# A minibinder against prefoldin subunit 1: what the interface favors

A phenylalanine is the only aromatic residue at this site on prefoldin subunit 1 from Neoptera. It lies among aliphatic and charged side chains on a helical surface, faced by a 67-residue minibinder with two helices.

Target: MAKVDLELKKAFTELQQKAIETAQQLKLSDIQIENLKRNKQHAALTEREISNLNSSTNTYDSIGRMFMLSPLSEIKENLKKKQATAEEKIKTLENNKAYLERSLKDSENNLREMVQQRKDALE

Starting binder: MRKRRRRFRRMAKLFREVFELFLLEEERAKRSGDTSEEEFEEAEKEIEEMFARFLSFMKKMRKLRRR

Predicted structure:
Amino acid sequence: MAKVDLELKKAFTELQQKAIETAQQLKLSDIQIENLKRNKQHAALTEREISNLNSSTNTYDSIGRMFMLSPLSEIKENLKKKQATAEEKIKTLENNKAYLERSLKDSENNLREMVQQRKDALE
Amino acid sequence: MRKRRRRFRRMAKLFREVFELFLLEEERAKRSGDTSEEEFEEAEKEIEEMFARFLSFMKKMRKLRRR
Repeated sequence: MAKVDLELKKAFTELQQKAIETAQQLKLSDIQIENLKRNKQHAALTEREISNLNSSTNTYDSIGRMFMLSPLSEIKENLKKKQATAEEKIKTLENNKAYLERSLKDSENNLREMVQQRKDALE
Repeated sequence: MRKRRRRFRRMAKLFREVFELFLLEEERAKRSGDTSEEEFEEAEKEIEEMFARFLSFMKKMRKLRRR
């Protein structure tokens, strides 16, 4: 019977769809990572500017200085938390990218093995 | 970036090898004489559908690589 190999057809079709989906997810992840890196850098620069302001307030009296530093200290802590959260999200995205790339590679190798087996059988 | 482009080219070559296998199997079935005209036509129709899907795949992947 002249019938298309069902296993080969299935593996071929599934790999095509998986490759498209993986490419879409990798592209989205790259955009997300770049945005997170930009946000982290911006928060770091803002934190640095706040630290410079603390240094320049040494000319105020103790009560005024104490009142001013309390809100700046809270803002600085929130910026540190924002940076840590962005870093954690970046690491998660990088791990997901690595997983997707390995999963695609494994599926490609599976199809390659199927093709080689069929080629050997056709001699 | 360059790594993903090389993987895409390897995968496209692998898909072409799949089509070469389908065509070789069809050729053998034709030479054996065991295949009815209806079975042959159905197999060709399936191969044509898979080729159309492959062309759509190439188009979609080209768009996704475009930045």

All structures and binding effects here are computed, not measured, and may be mistaken. Each round mutates the template, meaning the best design so far, and is compared with it. Mutations always belong to the binder.

## The margins of the contact face

Round 1 is M11W/E46Y. Binder M11 rests against target L15, A19 and L104, and E46 against target V4. With this pair, predicted binding weakens. W11 hydrogen-bonds to target E108 but leaves L15 and keeps the rest, while Y46 adds target K9. The rings may be too bulky for these positions.

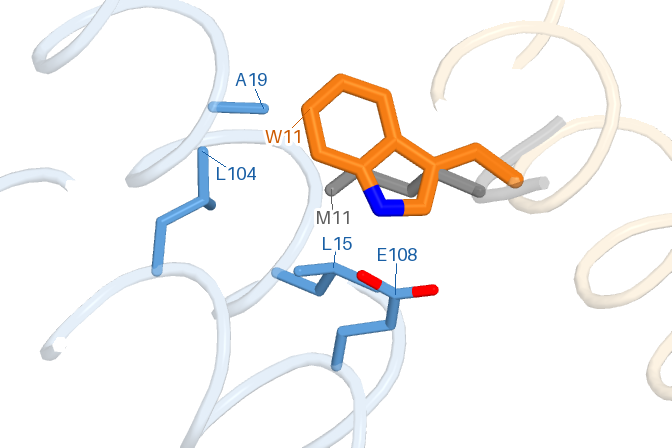
M11W beside target L15, A19, L104 and E108, with the old side chain gray, the new one orange and the target blue. Dashes in these pictures mark polar contacts in a single prediction; the text counts only contacts that most of the models share.

Round 2 is L21G/E25M. Binder L21 covers target V115, R118 and K119, while E25 touches target L122 and sits near the like-charged D5. So mutated, the binder is expected to hold less strongly. M25 meets target R118 and L122, but G21 only grazes K119. Glycine removes a hydrophobic side chain and favors helix poorly, which probably outweighs any charge relief.

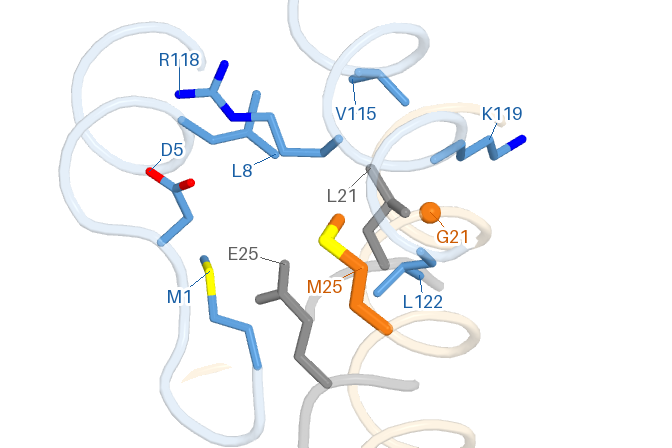
L21G/E25M near target D5, V115, R118, K119 and L122.

Round 3 is M61L/L64M. On helix 2, M61 contacts target I20 and A23, and L64 contacts target A23 and Q24. The modelled association is weaker than the template's. M64 shifts to target I20 and A23, while L61 has no lasting contact, perhaps because leucine lacks methionine's reach.

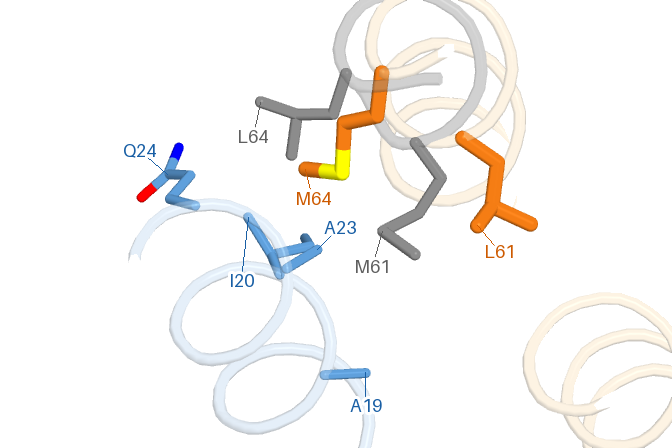
M61L/L64M opposite target A19, I20, A23 and Q24.

## The central patch and the binder's loop

Round 4 is F15L/E25Q. Binder F15 lies against target F12, L15, Q16 and L111, and E25 is close to target D5. The variant is predicted to enhance affinity and becomes the template. Binder L15 keeps target F12 and Q16, and Q25 replaces the repulsion with a hydrogen bond to D5. Binder L21 also reaches target L8. Charge relief, a better fit for the smaller leucine, or both could be responsible.

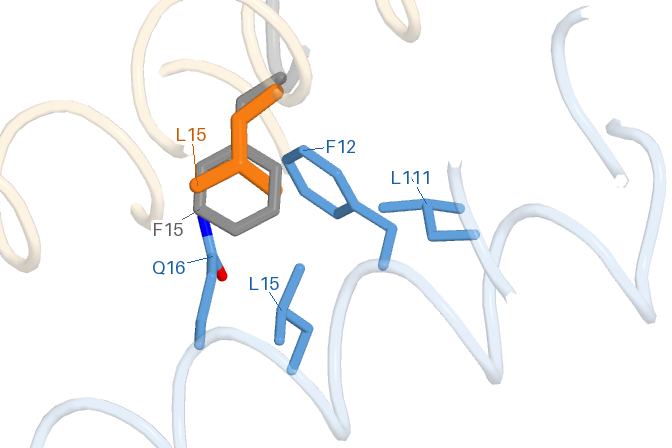
F15L among target F12, L15, Q16 and L111.

Round 5 is T35F/F40L. Neither T35, in the binder's loop, nor F40 has a consistent target contact in the template. With these mutations, computed binding holds steady, and the template stays. F35 finds target A2 and L40 remains unengaged, so touching the target's N-terminus seems to earn little.

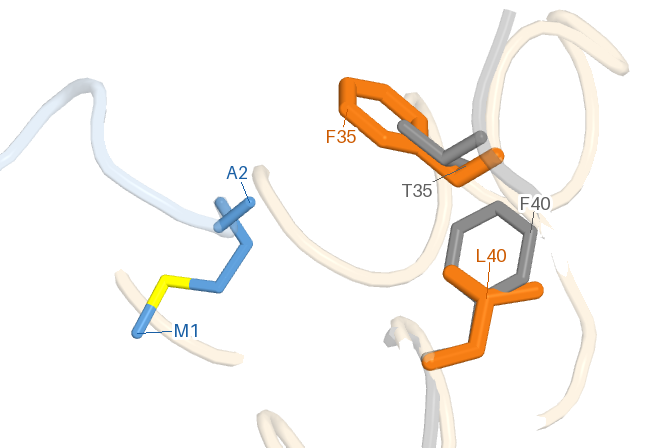
T35F/F40L with target M1 and A2.

Round 6 is E17F/K60Q. Binder E17 forms a salt bridge with target K119, and K60 leans on target I20. The mutated binder is expected to hold about as strongly. F17 makes no stable contact and Q60 only brushes I20, suggesting that both original interactions are dispensable.

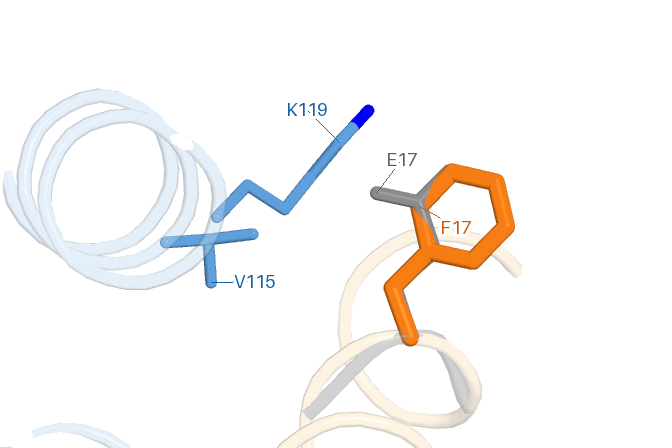
E17F near target V115 and K119.

Round 7 is L15I/A43L. Binder L15 contacts target F12 and Q16, while A43 skims target V4. Predicted binding is far weaker than in the template. L43 gains target K3 and V4, but I15 loses Q16, and binder R4 loses its salt bridge to target E101. Isoleucine branches close to the backbone and may fit badly here, though L43 could also contribute.

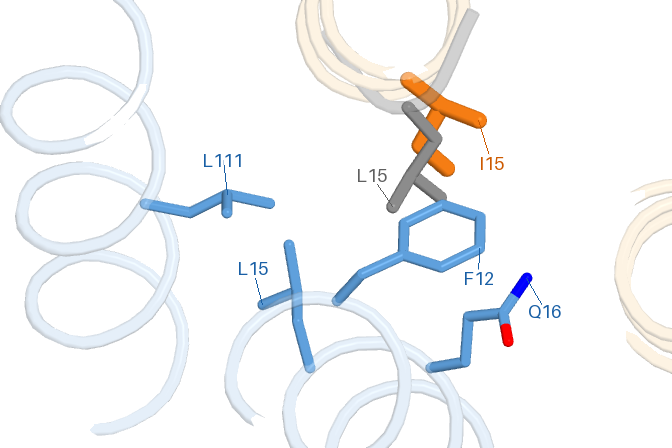
L15I facing target F12, L15, Q16 and L111.

## The flanks and the target's C-terminal helix

Round 8 is F54H/L64E. Binder F54 touches target F12, and L64 touches target A23 and Q24. The pair is computed to roughly preserve affinity. H54 keeps F12 and hydrogen-bonds to target Q16, while E64 retains only Q24. These positions appear to accept polar residues, unless a gain at one hides a loss at the other.

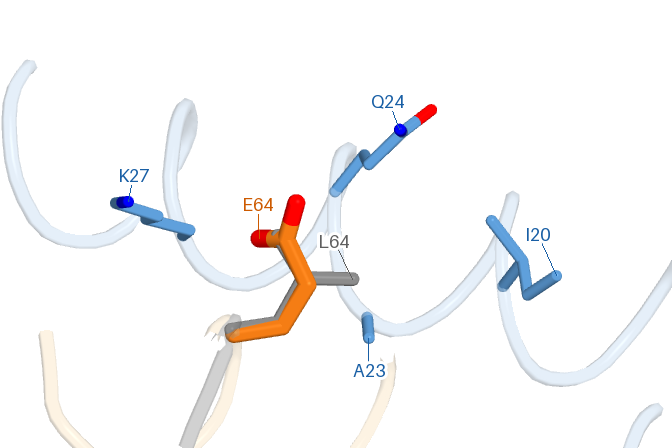
L64E near target I20, A23, Q24 and K27.

Round 9 is R10Y/E46P. Binder R10 pairs with target E108, though it is near the positive R112. E46 contacts target V4 and forms a salt bridge with K9. With this pair, modelled binding weakens sharply. Both bridges vanish: Y10 hardly reaches the target, and P46 only rests on K9. Proline probably also distorts helix 2.

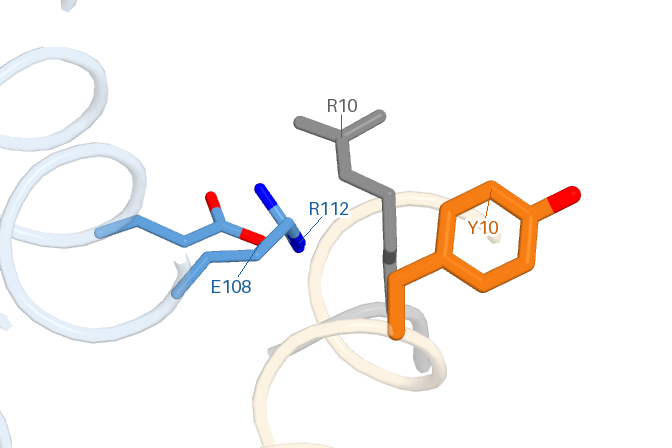
R10Y beside target E108 and R112.

Round 10 is Q25K/M61W. Binder Q25 hydrogen-bonds to target D5, and M61 spans target A19, I20 and A23. So changed, the binder is predicted to hold much less strongly. K25 forms a salt bridge with D5 but approaches the positive target R118, and W61 keeps only I20. Position 25 lies between opposite charges, so either sign may meet repulsion, while tryptophan may be too large for the surface around the two alanines.

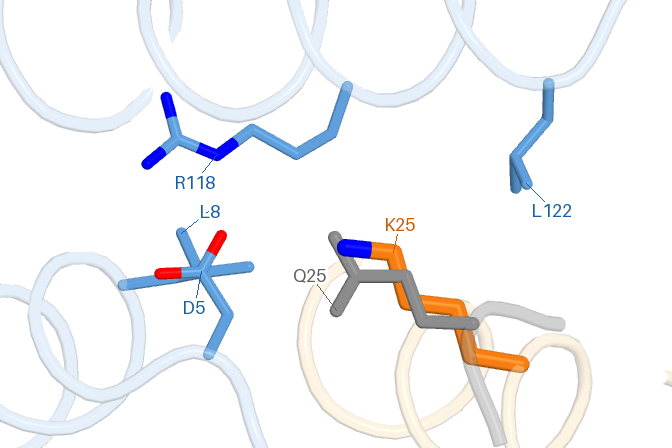
Q25K among target D5, L8, R118 and L122.

Round 11 is L14Q/E46W. Binder L14 nestles among target E108, L111, R112 and V115, while E46 contacts target V4 and K9. The computed association is much weaker than the template's. Q14 hydrogen-bonds to the backbone of E108 but gives up R112 and V115. W46 keeps both neighbors without the salt bridge, which binder E49 takes over. A polar amide beside target L111 is a plausible cost, as is the bulk of W46.

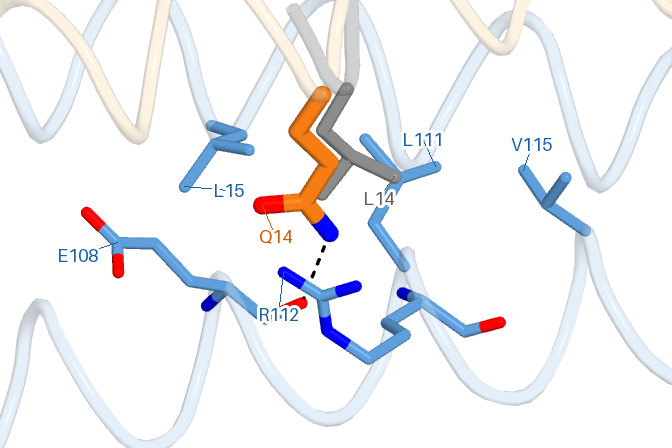
L14Q with target E108, L111, R112 and V115.

Round 12 is R28K/A29V. Binder R28 lies on target L122 and hydrogen-bonds to the backbone of A121, while A29 has no regular partner. The variant is predicted to leave affinity about level. K28 keeps L122 without the hydrogen bond, and V29 reaches target M1 and A2. These exchanges at the chain ends seem minor.

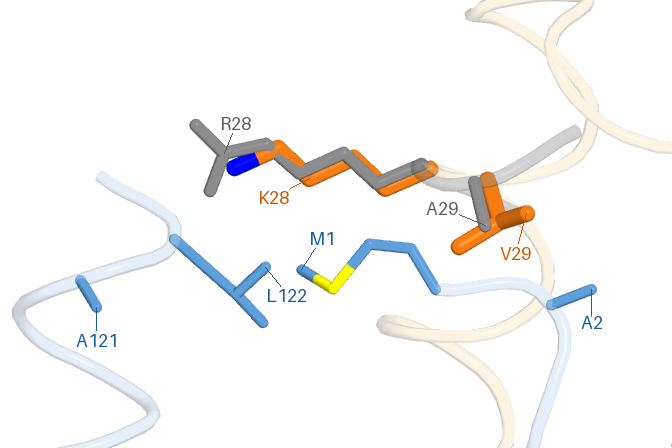
R28K/A29V near target M1, A2, A121 and L122.

## The hydrophobic stripe and its rim

Round 13 is L15R/R28W. Binder L15 sits on target F12 and Q16, and R28 engages target A121 and L122. With these mutations, predicted binding falls steeply. R15 keeps both neighbors, and W28 keeps L122 but not the hydrogen bond. Losing that bond was tolerated in round 12, so placing a charge in the hydrophobic center is the likelier cause.

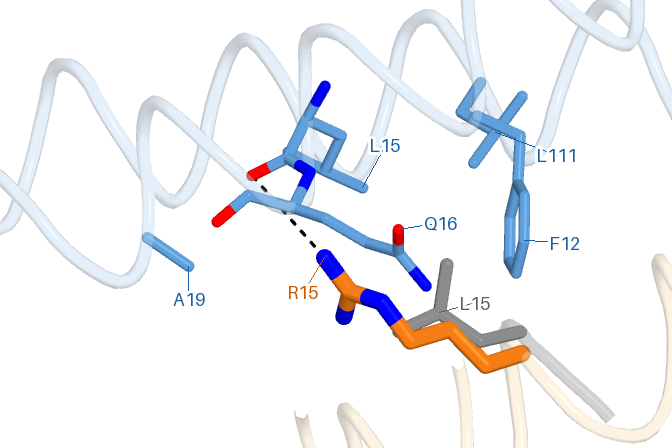
L15R among target F12, L15, Q16 and L111.

Round 14 is V18D/K60F. Binder V18 fits between target L8, F12 and L111, and K60 touches target I20. This binder is expected to hold far less strongly, and no reliable bound arrangement emerges. New contacts therefore cannot be read, but burying aspartate among three hydrophobic side chains would be costly.

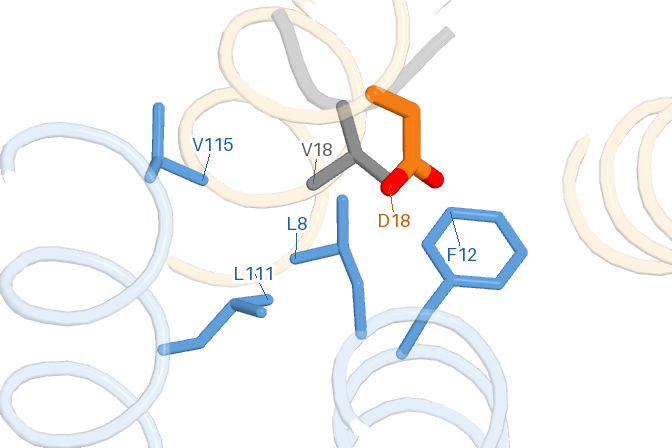
V18D, laid onto the template's pose, with target L8, F12, L111 and V115.

Round 15 is L14V/E39K. Binder L14 contacts target E108, L111, R112 and V115, whereas E39 has no persistent contact. Modelled binding is about as strong as the template's. V14 retains L111 and R112, and K39 stays unengaged. Set beside round 11, this suggests that nonpolar character matters more than size at position 14.

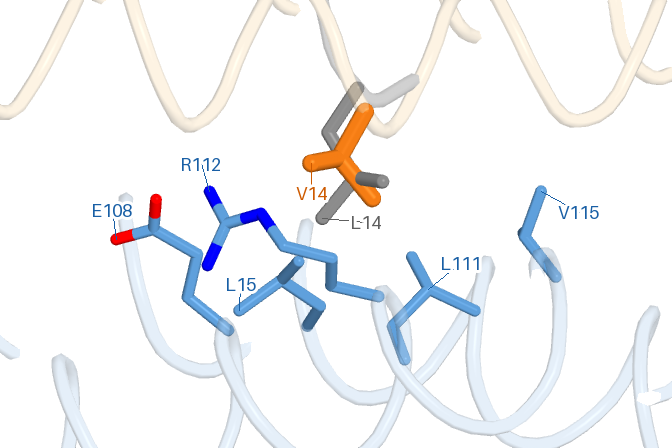
L14V with target E108, L111, R112 and V115.

Round 16 is R53E/R67Q. Binder R53 just brushes target T13 and Q16, and R67 lies against the like-charged target K27. The pair is computed to be roughly neutral for affinity and is not kept. E53 hydrogen-bonds to both T13 and Q16, and Q67 leaves the target. The contacts look better, so they do not explain the flat result.

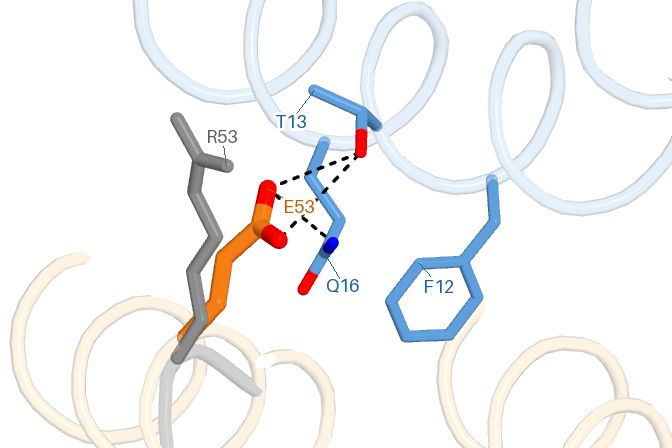
R53E opposite target F12, T13 and Q16.

Round 17 is R7H/L15V. Binder R7 has marginal contact with target E101 and E108, and binder L15 meets target F12 and Q16. With this pair, predicted binding weakens greatly. H7 hydrogen-bonds to E108, but V15 loses Q16, and binder R4 loses its salt bridges to target D30 and E101. The echo of round 7 suggests that β-branched residues suit position 15 poorly, although neither is tested alone.

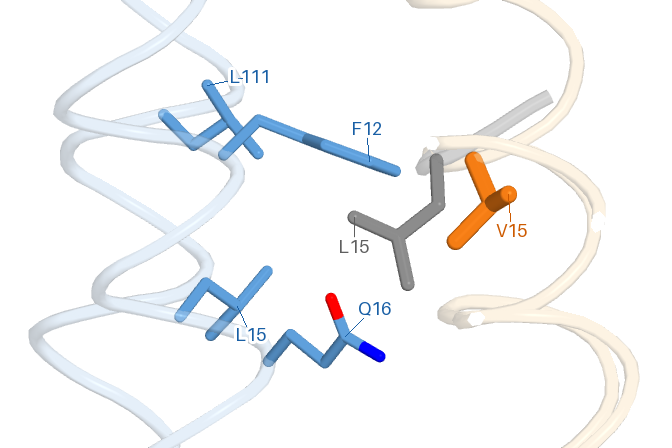
L15V facing target F12, L15, Q16 and L111.

Round 18 is E39F/F57N. Binder E39 has no settled partner, while F57 covers target Q16, A19 and I20. The mutated binder is expected to hold about equally well. N57 keeps I20 and hydrogen-bonds to Q16, F39 reaches target A2 and K3, and binder E42 pairs with K3. These gains may offset the lost ring.

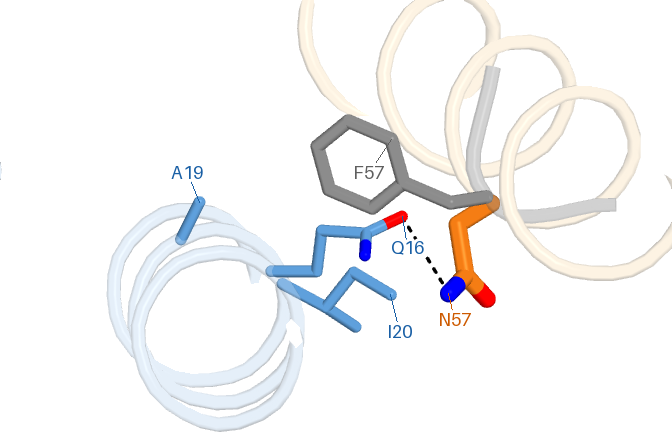
F57N near target Q16, A19 and I20.

Round 19 is M11I/R53E. Binder M11 now contacts target L15 and A19, and R53 only skims target T13 and Q16. Predicted binding is stronger than in the template, and both mutations are kept. I11 settles against target L15, L104 and E108, while E53 again hydrogen-bonds to T13 and Q16. Since R53E brought no net gain in round 16, isoleucine's fit is the likelier source, though the two may act together.

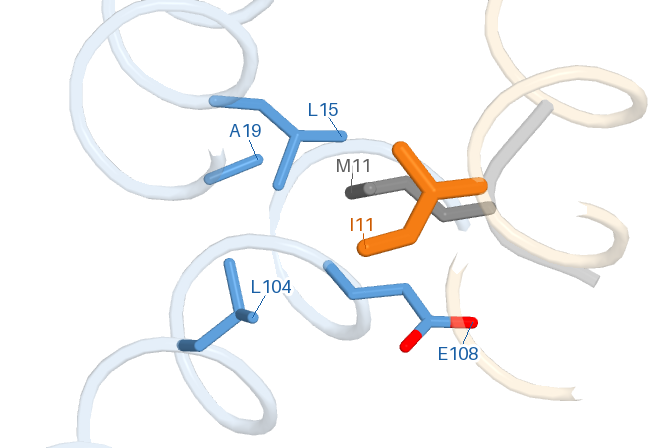
M11I among target L15, A19, L104 and E108.

## What the target favors

The best design is the round 19 variant, F15L/E25Q/M11I/R53E relative to the start. It has a confidently modelled interface and is predicted to bind better than the starting binder.

Final binder: MRKRRRRFRRIAKLLREVFELFLLQEERAKRSGDTSEEEFEEAEKEIEEMFAEFLSFMKKMRKLRRR

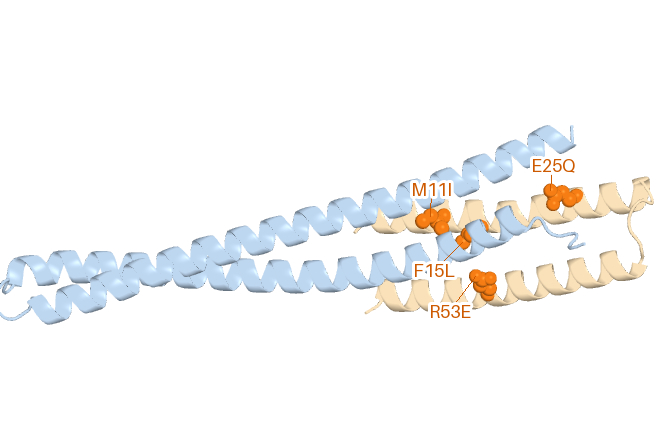
The final complex, with the target pale blue, the binder pale orange and the side chains changed from the start as orange spheres.

The predictions favor an aliphatic stripe on binder helix 1, laid over target L8, F12, L15, L104, L111 and V115. It consists of isoleucine at 11, leucine or valine at 14, leucine at 15, valine at 18 and leucine at 21. On helix 2, methionine at 61 fares best against target A19, I20 and A23.

Around this core, they favor neutral glutamine at binder position 25, between target D5 and R118, and retaining binder R4 and R10 opposite target D30 and E108. Glutamate at 53 suits target T13 and Q16, and at 46 it fares better than the rings or proline tried. Binder positions 17, 35, 39 and 64 appear permissive.

Because mutations come in pairs, individual assignments remain inferences. The predictions argue against charged or polar residues in the stripe, β-branching at 15, tryptophan at 11 or 61, and glycine or proline within the contacting helices.